Design review of an antibody Fv against archaeal nucleoside 2-deoxyribosyltransferase

The starting design was an antibody Fv modelled against a helix of an archaeal nucleoside 2-deoxyribosyltransferase and the loop and strand that follow it.

Starting design: VH: EVQLQESGPSLVKPSQTLSLTCSVTGDSIDDLPWSWIRKFPGNKLEYMGYIRDEEDIYYHPSLKSRISITRDTSKNQYYLQLNSVTTEDTATYYCARFGMDYWGQGTSVTVSS VL: DIVLTQSPATLSVTPGDSVSLSCRASQSVIRILHWYQQKSHESPRLLIKYASRLESGIPSRFSGSGSGTDFTLSINSVETEDFGMYFCQQSYDLPLTFGGGTKLEIK

Target: MKKVFIGQAVTGQDIESLKKEMERVYSALSQAGYKPYSTLEEEGRNKFQKAGDWIRHAFETIDKHDIFLAIVRTEHRSEGMLMEIGYVLSKKKKLVLAINKNVKNSYLADVADEVIEWETLDELESKLEKLKI

In silico complex, binder last:
Amino acid sequence: MKKVFIGQAVTGQDIESLKKEMERVYSALSQAGYKPYSTLEEEGRNKFQKAGDWIRHAFETIDKHDIFLAIVRTEHRSEGMLMEIGYVLSKKKKLVLAINKNVKNSYLADVADEVIEWETLDELESKLEKLKI
Amino acid sequence: EVQLQESGPSLVKPSQTLSLTCSVTGDSIDDLPWSWIRKFPGNKLEYMGYIRDEEDIYYHPSLKSRISITRDTSKNQYYLQLNSVTTEDTATYYCARFGMDYWGQGTSVTVSS
Amino acid sequence: DIVLTQSPATLSVTPGDSVSLSCRASQSVIRILHWYQQKSHESPRLLIKYASRLESGIPSRFSGSGSGTDFTLSINSVETEDFGMYFCQQSYDLPLTFGGGTKLEIK
Repeated sequence: MKKVFIGQAVTGQDIESLKKEMERVYSALSQAGYKPYSTLEEEGRNKFQKAGDWIRHAFETIDKHDIFLAIVRTEHRSEGMLMEIGYVLSKKKKLVLAINKNVKNSYLADVADEVIEWETLDELESKLEKLKI
Repeated sequence: EVQLQESGPSLVKPSQTLSLTCSVTGDSIDDLPWSWIRKFPGNKLEYMGYIRDEEDIYYHPSLKSRISITRDTSKNQYYLQLNSVTTEDTATYYCARFGMDYWGQGTSVTVSS
Repeated sequence: DIVLTQSPATLSVTPGDSVSLSCRASQSVIRILHWYQQKSHESPRLLIKYASRLESGIPSRFSGSGSGTDFTLSINSVETEDFGMYFCQQSYDLPLTFGGGTKLEIK
């Protein structure tokens, strides 16, 4: 079963709402036969003294996964997610981009191996349930 | 409506190979993993493995030396082969979609001399 | 392997009673845990997927809750057609594993 690391913007988000949304994402990926993971499943970022330590931990975790799934919901540029994508590209790891249709002017679609466009969480869930990587 | 149907022998002799077919209608076997599960006497369920495609096949470690799962997409069928069976392989065998929302009826297989 | 431990093994009730069945995982499965009913000589029937999502066609007296390692299937006001075996099953990690089952029987 291929392991999927999910990268997304977390800082500044309503964490409880994000966790509920991600339960649906995990369920969809599980339905498609993948093992989902995101940093929301860890103790949290405050166990690290510096933000740089958190991102290096994320790189180590990405190394243990087969696929990186980037979920982009808004125009907000997450520094952490962009660094993770750069790491993924440099390691030639498979990059899937799930980008909301409202997001404009992004180079991420040009570098992704597969692009999933979505508008609603229902649509994202439906497309992830049939994801073939 | 997705439907699955197992077919194959109900009696197999020890040391022989058990071969079962799962015929699927209402969905394509190309996109998702498709599973084999067995239920032993005493109501114990064991997940045997899945096939998504020829590059993504899983076998339960306890069966890995004797199990093969294959498919024929032109017939929308997938297959179980279990080599060197013993009486301990006596079970009801099910095919199911990976999410296990759709199951076949099950086929009872007895391994006996 | 992720071990799923169901309790009790047998639950004897009168129709109209409300019951809860427990499933405990040996490690976190997040919410990727499902509940099945199986009556004699039938295939398993999916009741609840992803801990709490009621499958289409399943009566609303069935509900599921929990996350991580502790999960509950609840039946509000048991009906005569509800008697049989109940299994939990996790799809978080391979091998996929089933609980040992809870038999719901008439008192």

Binder residues carry H: or L: for the heavy or light chain, numbered sequentially along each, and target residues have no prefix. All structures and effects on binding were a prediction model's estimates, and none was measured.

Along the helix, L:R31 paired with E23, and L:Y50 hydrogen-bonded to S27 and Q31. L:I30 lay against Y26 and E41, and L:I32 against S30 and P36. L:Y92 and L:D93 met K35, while L:L94 and H:Y50 reached M1. H:L32, H:R52 and H:F98 covered the stretch from A32 to Y34.

Round 1. H:D30Y, L:Y92L and L:L94S replaced residues that grazed K132, leaned on K35 and rested on M1, respectively. Compared with the starting design, the variant showed a large loss of predicted affinity and was dropped. It could not be placed reliably on the target. Smaller CDR-L3 side chains may have cost packing, but no single mutation could be blamed.

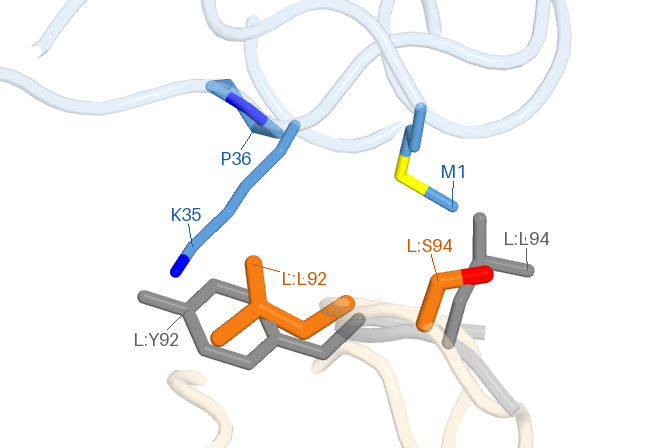
L:Y92L and L:L94S beside M1, K35 and P36, with old side chains gray, new ones orange and target residues blue. In every panel, a dashed line is a polar contact in that particular model; a bond that most other predictions lack is treated as absent in the text.

Round 2. H:R97H altered a CDR-H3 residue that only brushed Q31. The result was predicted to be on par with the working design, still the starting sequence, and was not kept. Histidine brushed Q31 too, suggesting that neither side chain contributed much.

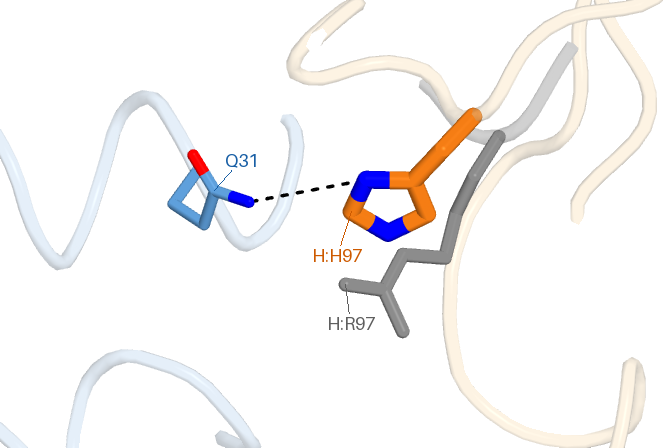
H:R97H near target Q31.

Round 3. L:R31K exchanged the CDR-L1 arginine that lay against E23 and formed a salt bridge with it. The mutation pushed predicted binding upward and entered the working design. Lysine preserved both interactions, and hydrogen bonds appeared from L:Y50 to the Q31 backbone and from L:R53 to S27. The smaller cation may have let CDR-L2 settle against the helix.

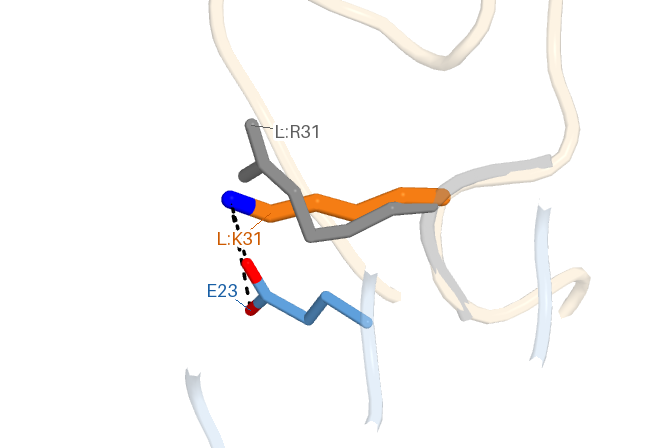
L:R31K beside target E23.

Round 4. L:Y50R replaced the CDR-L2 tyrosine that rested on S27 and hydrogen-bonded to Q31 and to the backbone of both. The variant was expected to bind far less avidly than the working design and was discarded. No dependable pose emerged. A flexible, charged chain was probably a poor substitute for a ring lying on the helix.

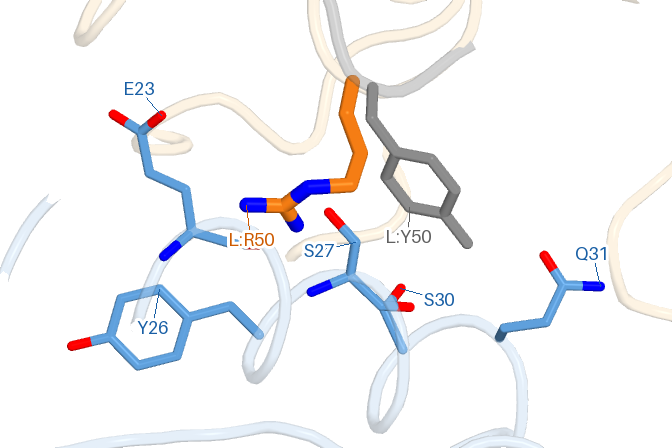
L:Y50R, overlaid on the earlier design's pose, with target E23, Y26, S27, S30 and Q31.

Round 5. L:I32V, L:D93R and L:L94D changed the contact with S30 and P36, the salt bridge to K35 and the contact with M1. Predicted affinity fell sharply relative to the working design, which was retained. The binding position was uncertain. Repulsion from K35, a charge beside the nonpolar M1 side chain and thinner packing were all plausible causes.

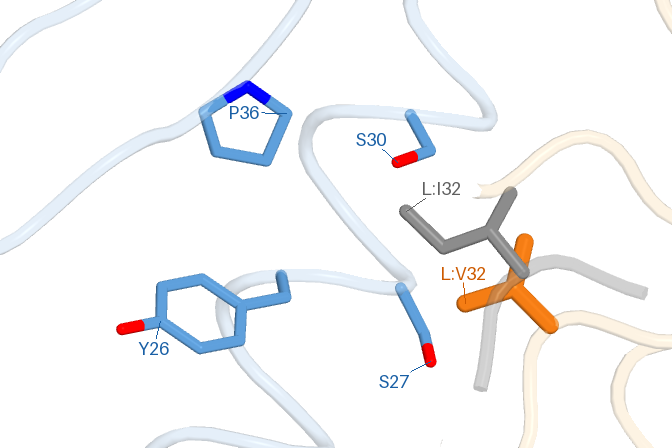
L:I32V among target Y26, S27, S30 and P36.

Round 6. H:L32K replaced the leucine lying on A32, and L:S91G a serine that skimmed M1 and S30. The pair made a poorer predicted binder and was set aside. Lysine found no stable partner, while glycine skimmed the same residues as before. Lost hydrophobic contact with A32 was a likely cause, though glycine could also have loosened CDR-L3.

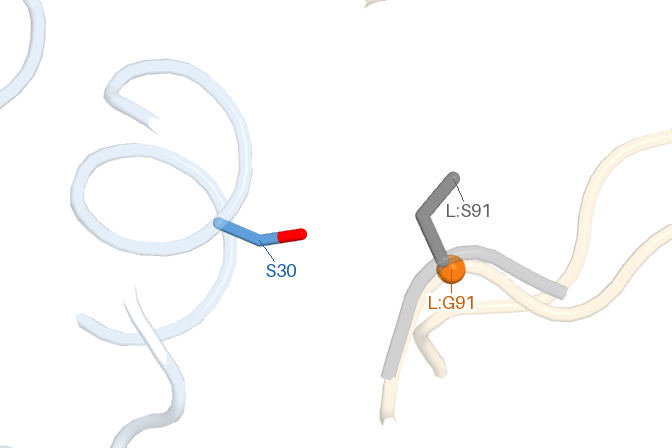
L:S91G near target S30.

Round 7. H:D31N neutralized an aspartate paired with K132, and L:V29I enlarged a residue with no lasting target contact. Together they pushed modelled binding downward and were not adopted. Neither new residue held the target, and the hydrogen bond from L:R53 to S27 disappeared. Isoleucine may have shifted the light-chain loops, but its effect could not be separated from that of the asparagine.

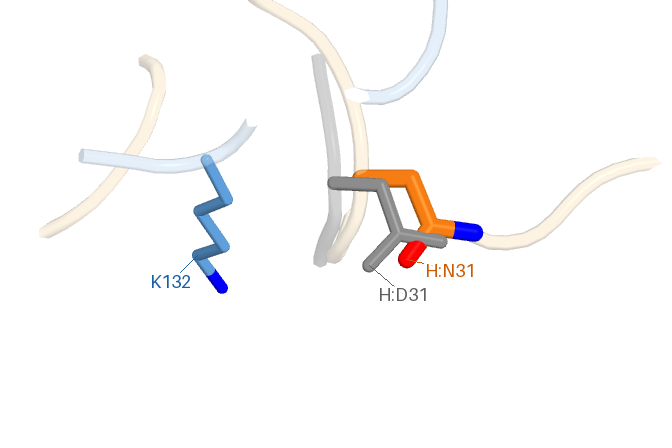
H:D31N beside target K132.

Round 8. L:I32W and L:D93Y put aromatic rings in place of the isoleucine on S30 and P36 and the aspartate paired with K35. This binder was expected to hold the target much less tightly, so the working design stood. The model found no convincing placement. Tryptophan may have crowded its site, and tyrosine could not supply a salt bridge.

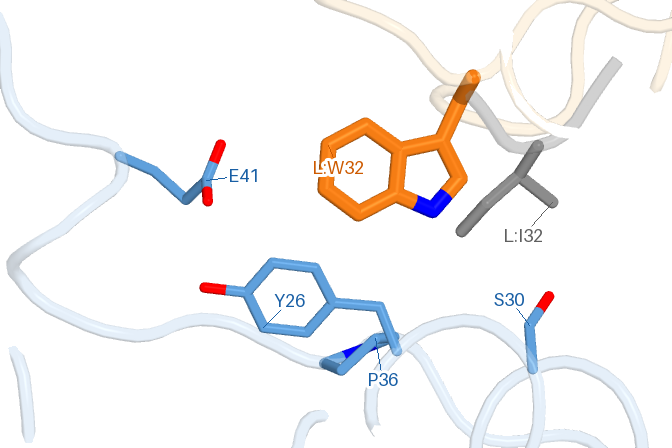
L:I32W among target Y26, S30, P36 and E41.

Round 9. H:D31S, L:Y50N and L:Y92D replaced the partner of K132, the ring at S27 and Q31, and the ring on K35. Against the working design, the variant showed a large loss of computed affinity and was rejected. Serine lost K132, asparagine hydrogen-bonded only to S27, and aspartate gained a salt bridge and a backbone hydrogen bond with K35. Elsewhere, L:I30 left Y26, L:I32 left S30 and L:R53 lost its bond to S27. The new charge pair apparently could not offset a looser fit along the helix.

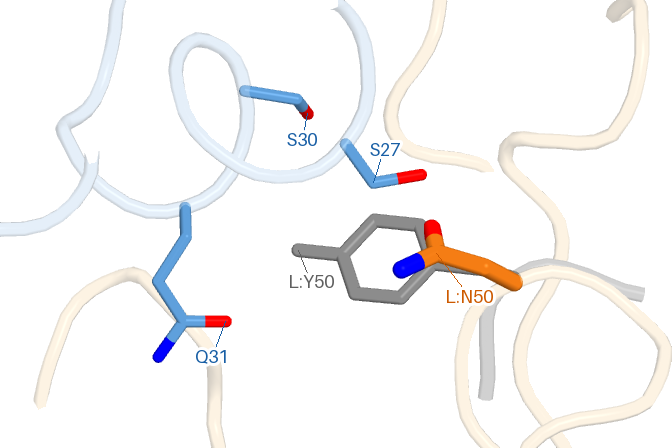
L:Y50N with target S27, S30 and Q31.

Round 10. H:G99T and L:S91P changed two marginal contacts, the first with Q31 and the second with M1 and S30. The prediction was a better binder, and both joined the working design. Threonine packed against Q31, proline remained peripheral, and L:Y50 gained contact with S30. Filling space beside Q31, stiffening CDR-L3 or both could have helped.

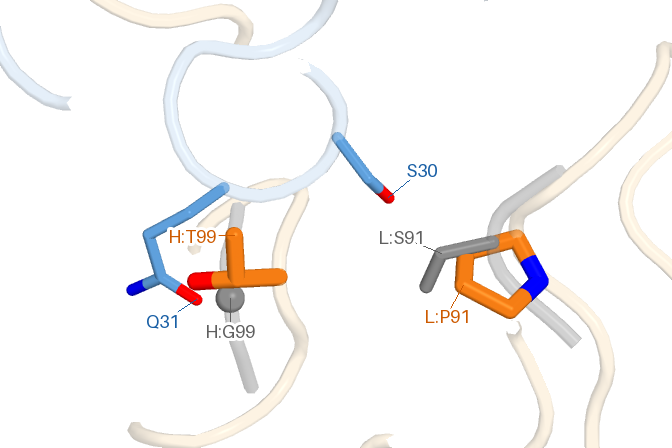
L:S91P and H:G99T near target S30 and Q31.

Round 11. H:Y50I removed a tyrosine that touched M1 and hydrogen-bonded to its backbone, and L:Y50A removed the one spanning S27, S30 and Q31. They drove predicted binding steeply downward and were abandoned. Isoleucine made no lasting contact, and alanine scarcely reached S27. L:K49 picked up Q31, but heavy-chain contacts with K132, A32 and G33 were lost, suggesting that one or both rings had braced the wider interface.

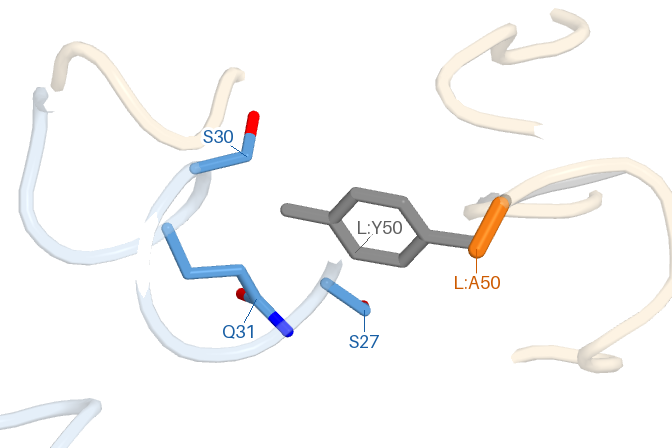
L:Y50A with target S27, S30 and Q31.

Round 12. H:D31G removed the side chain that lay against K132 and formed a salt bridge with it. The variant was expected to bind about as avidly as the working design, which stayed unchanged. Glycine only grazed K132. The bridge therefore seemed dispensable, perhaps because water competed for it, which cast more suspicion on L:V29I in round 7.

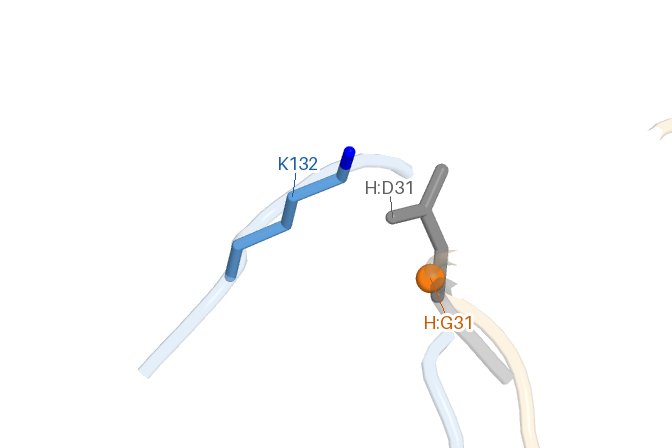
H:D31G beside target K132.

Round 13. H:D31E, H:R52A and L:Y50F changed the partner of K132, the arginine that lay on Y34 and bonded to the A32 and G33 backbone, and the tyrosine on the helix. The variant lost predicted affinity relative to the working design and was not kept. Glutamate hardly reached K132, alanine had no stable contact, and phenylalanine stayed on S27 and S30 without hydrogen bonds. Losing the arginine's hold was a plausible cause, though it was not tested alone.

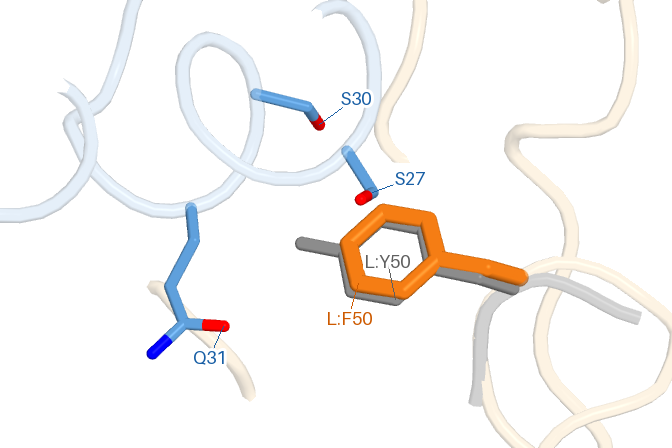
L:Y50F with target S27, S30 and Q31.

Round 14. H:T99I, L:Y50F and L:L94V altered the threonine on Q31, the tyrosine across S27, S30 and Q31, and the leucine on M1. The combination was predicted to bind better and became the working design. Isoleucine packed against Q31, phenylalanine covered all three helix residues, and valine kept M1. The tyrosine hydroxyl thus appeared unnecessary in this setting, pointing further toward H:R52A in round 13. More nonpolar packing around Q31 may have helped, but the credit could not be divided.

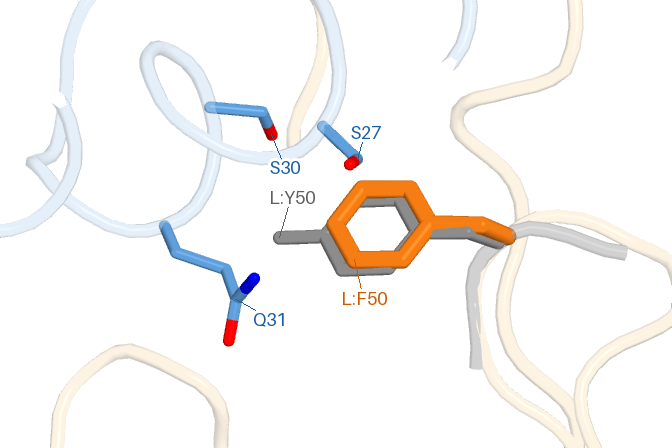
L:Y50F beside target S27, S30 and Q31.

The round 14 design was the best overall and was predicted to bind far better than the start, with a confidently modelled interface. It carried H:G99I, L:R31K, L:Y50F, L:S91P and L:L94V.

Final design: VH: EVQLQESGPSLVKPSQTLSLTCSVTGDSIDDLPWSWIRKFPGNKLEYMGYIRDEEDIYYHPSLKSRISITRDTSKNQYYLQLNSVTTEDTATYYCARFIMDYWGQGTSVTVSS VL: DIVLTQSPATLSVTPGDSVSLSCRASQSVIKILHWYQQKSHESPRLLIKFASRLESGIPSRFSGSGSGTDFTLSINSVETEDFGMYFCQQPYDVPLTFGGGTKLEIK

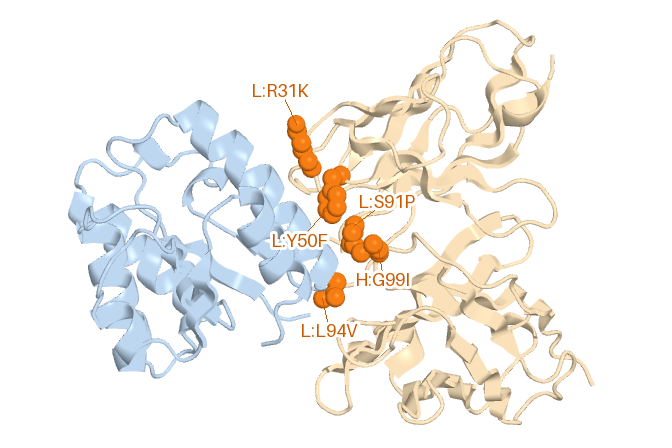
The final complex, with the target pale blue, the binder pale orange and side chains that differ from the start as orange spheres.

The predictions favored close packing over S27, S30 and Q31, with an aromatic ring at L:50 and isoleucine at L:32 and H:99, alongside proline at L:91. They favored complementary charges on either side, with lysine at L:31 for E23 and aspartate at L:93 for K35, next to L:Y92. The best design also kept nonpolar residues at L:30 for Y26, H:32 for A32 and L:94 for M1, and arginine at H:52 for A32 and Y34. H:31 and H:97 each tolerated a substitution. The models argued against arginine or small residues at L:50. They also disfavored combinations that put polar residues on the nonpolar contacts, removed the acid at L:93 or truncated H:R52, although those mutations were only seen in groups.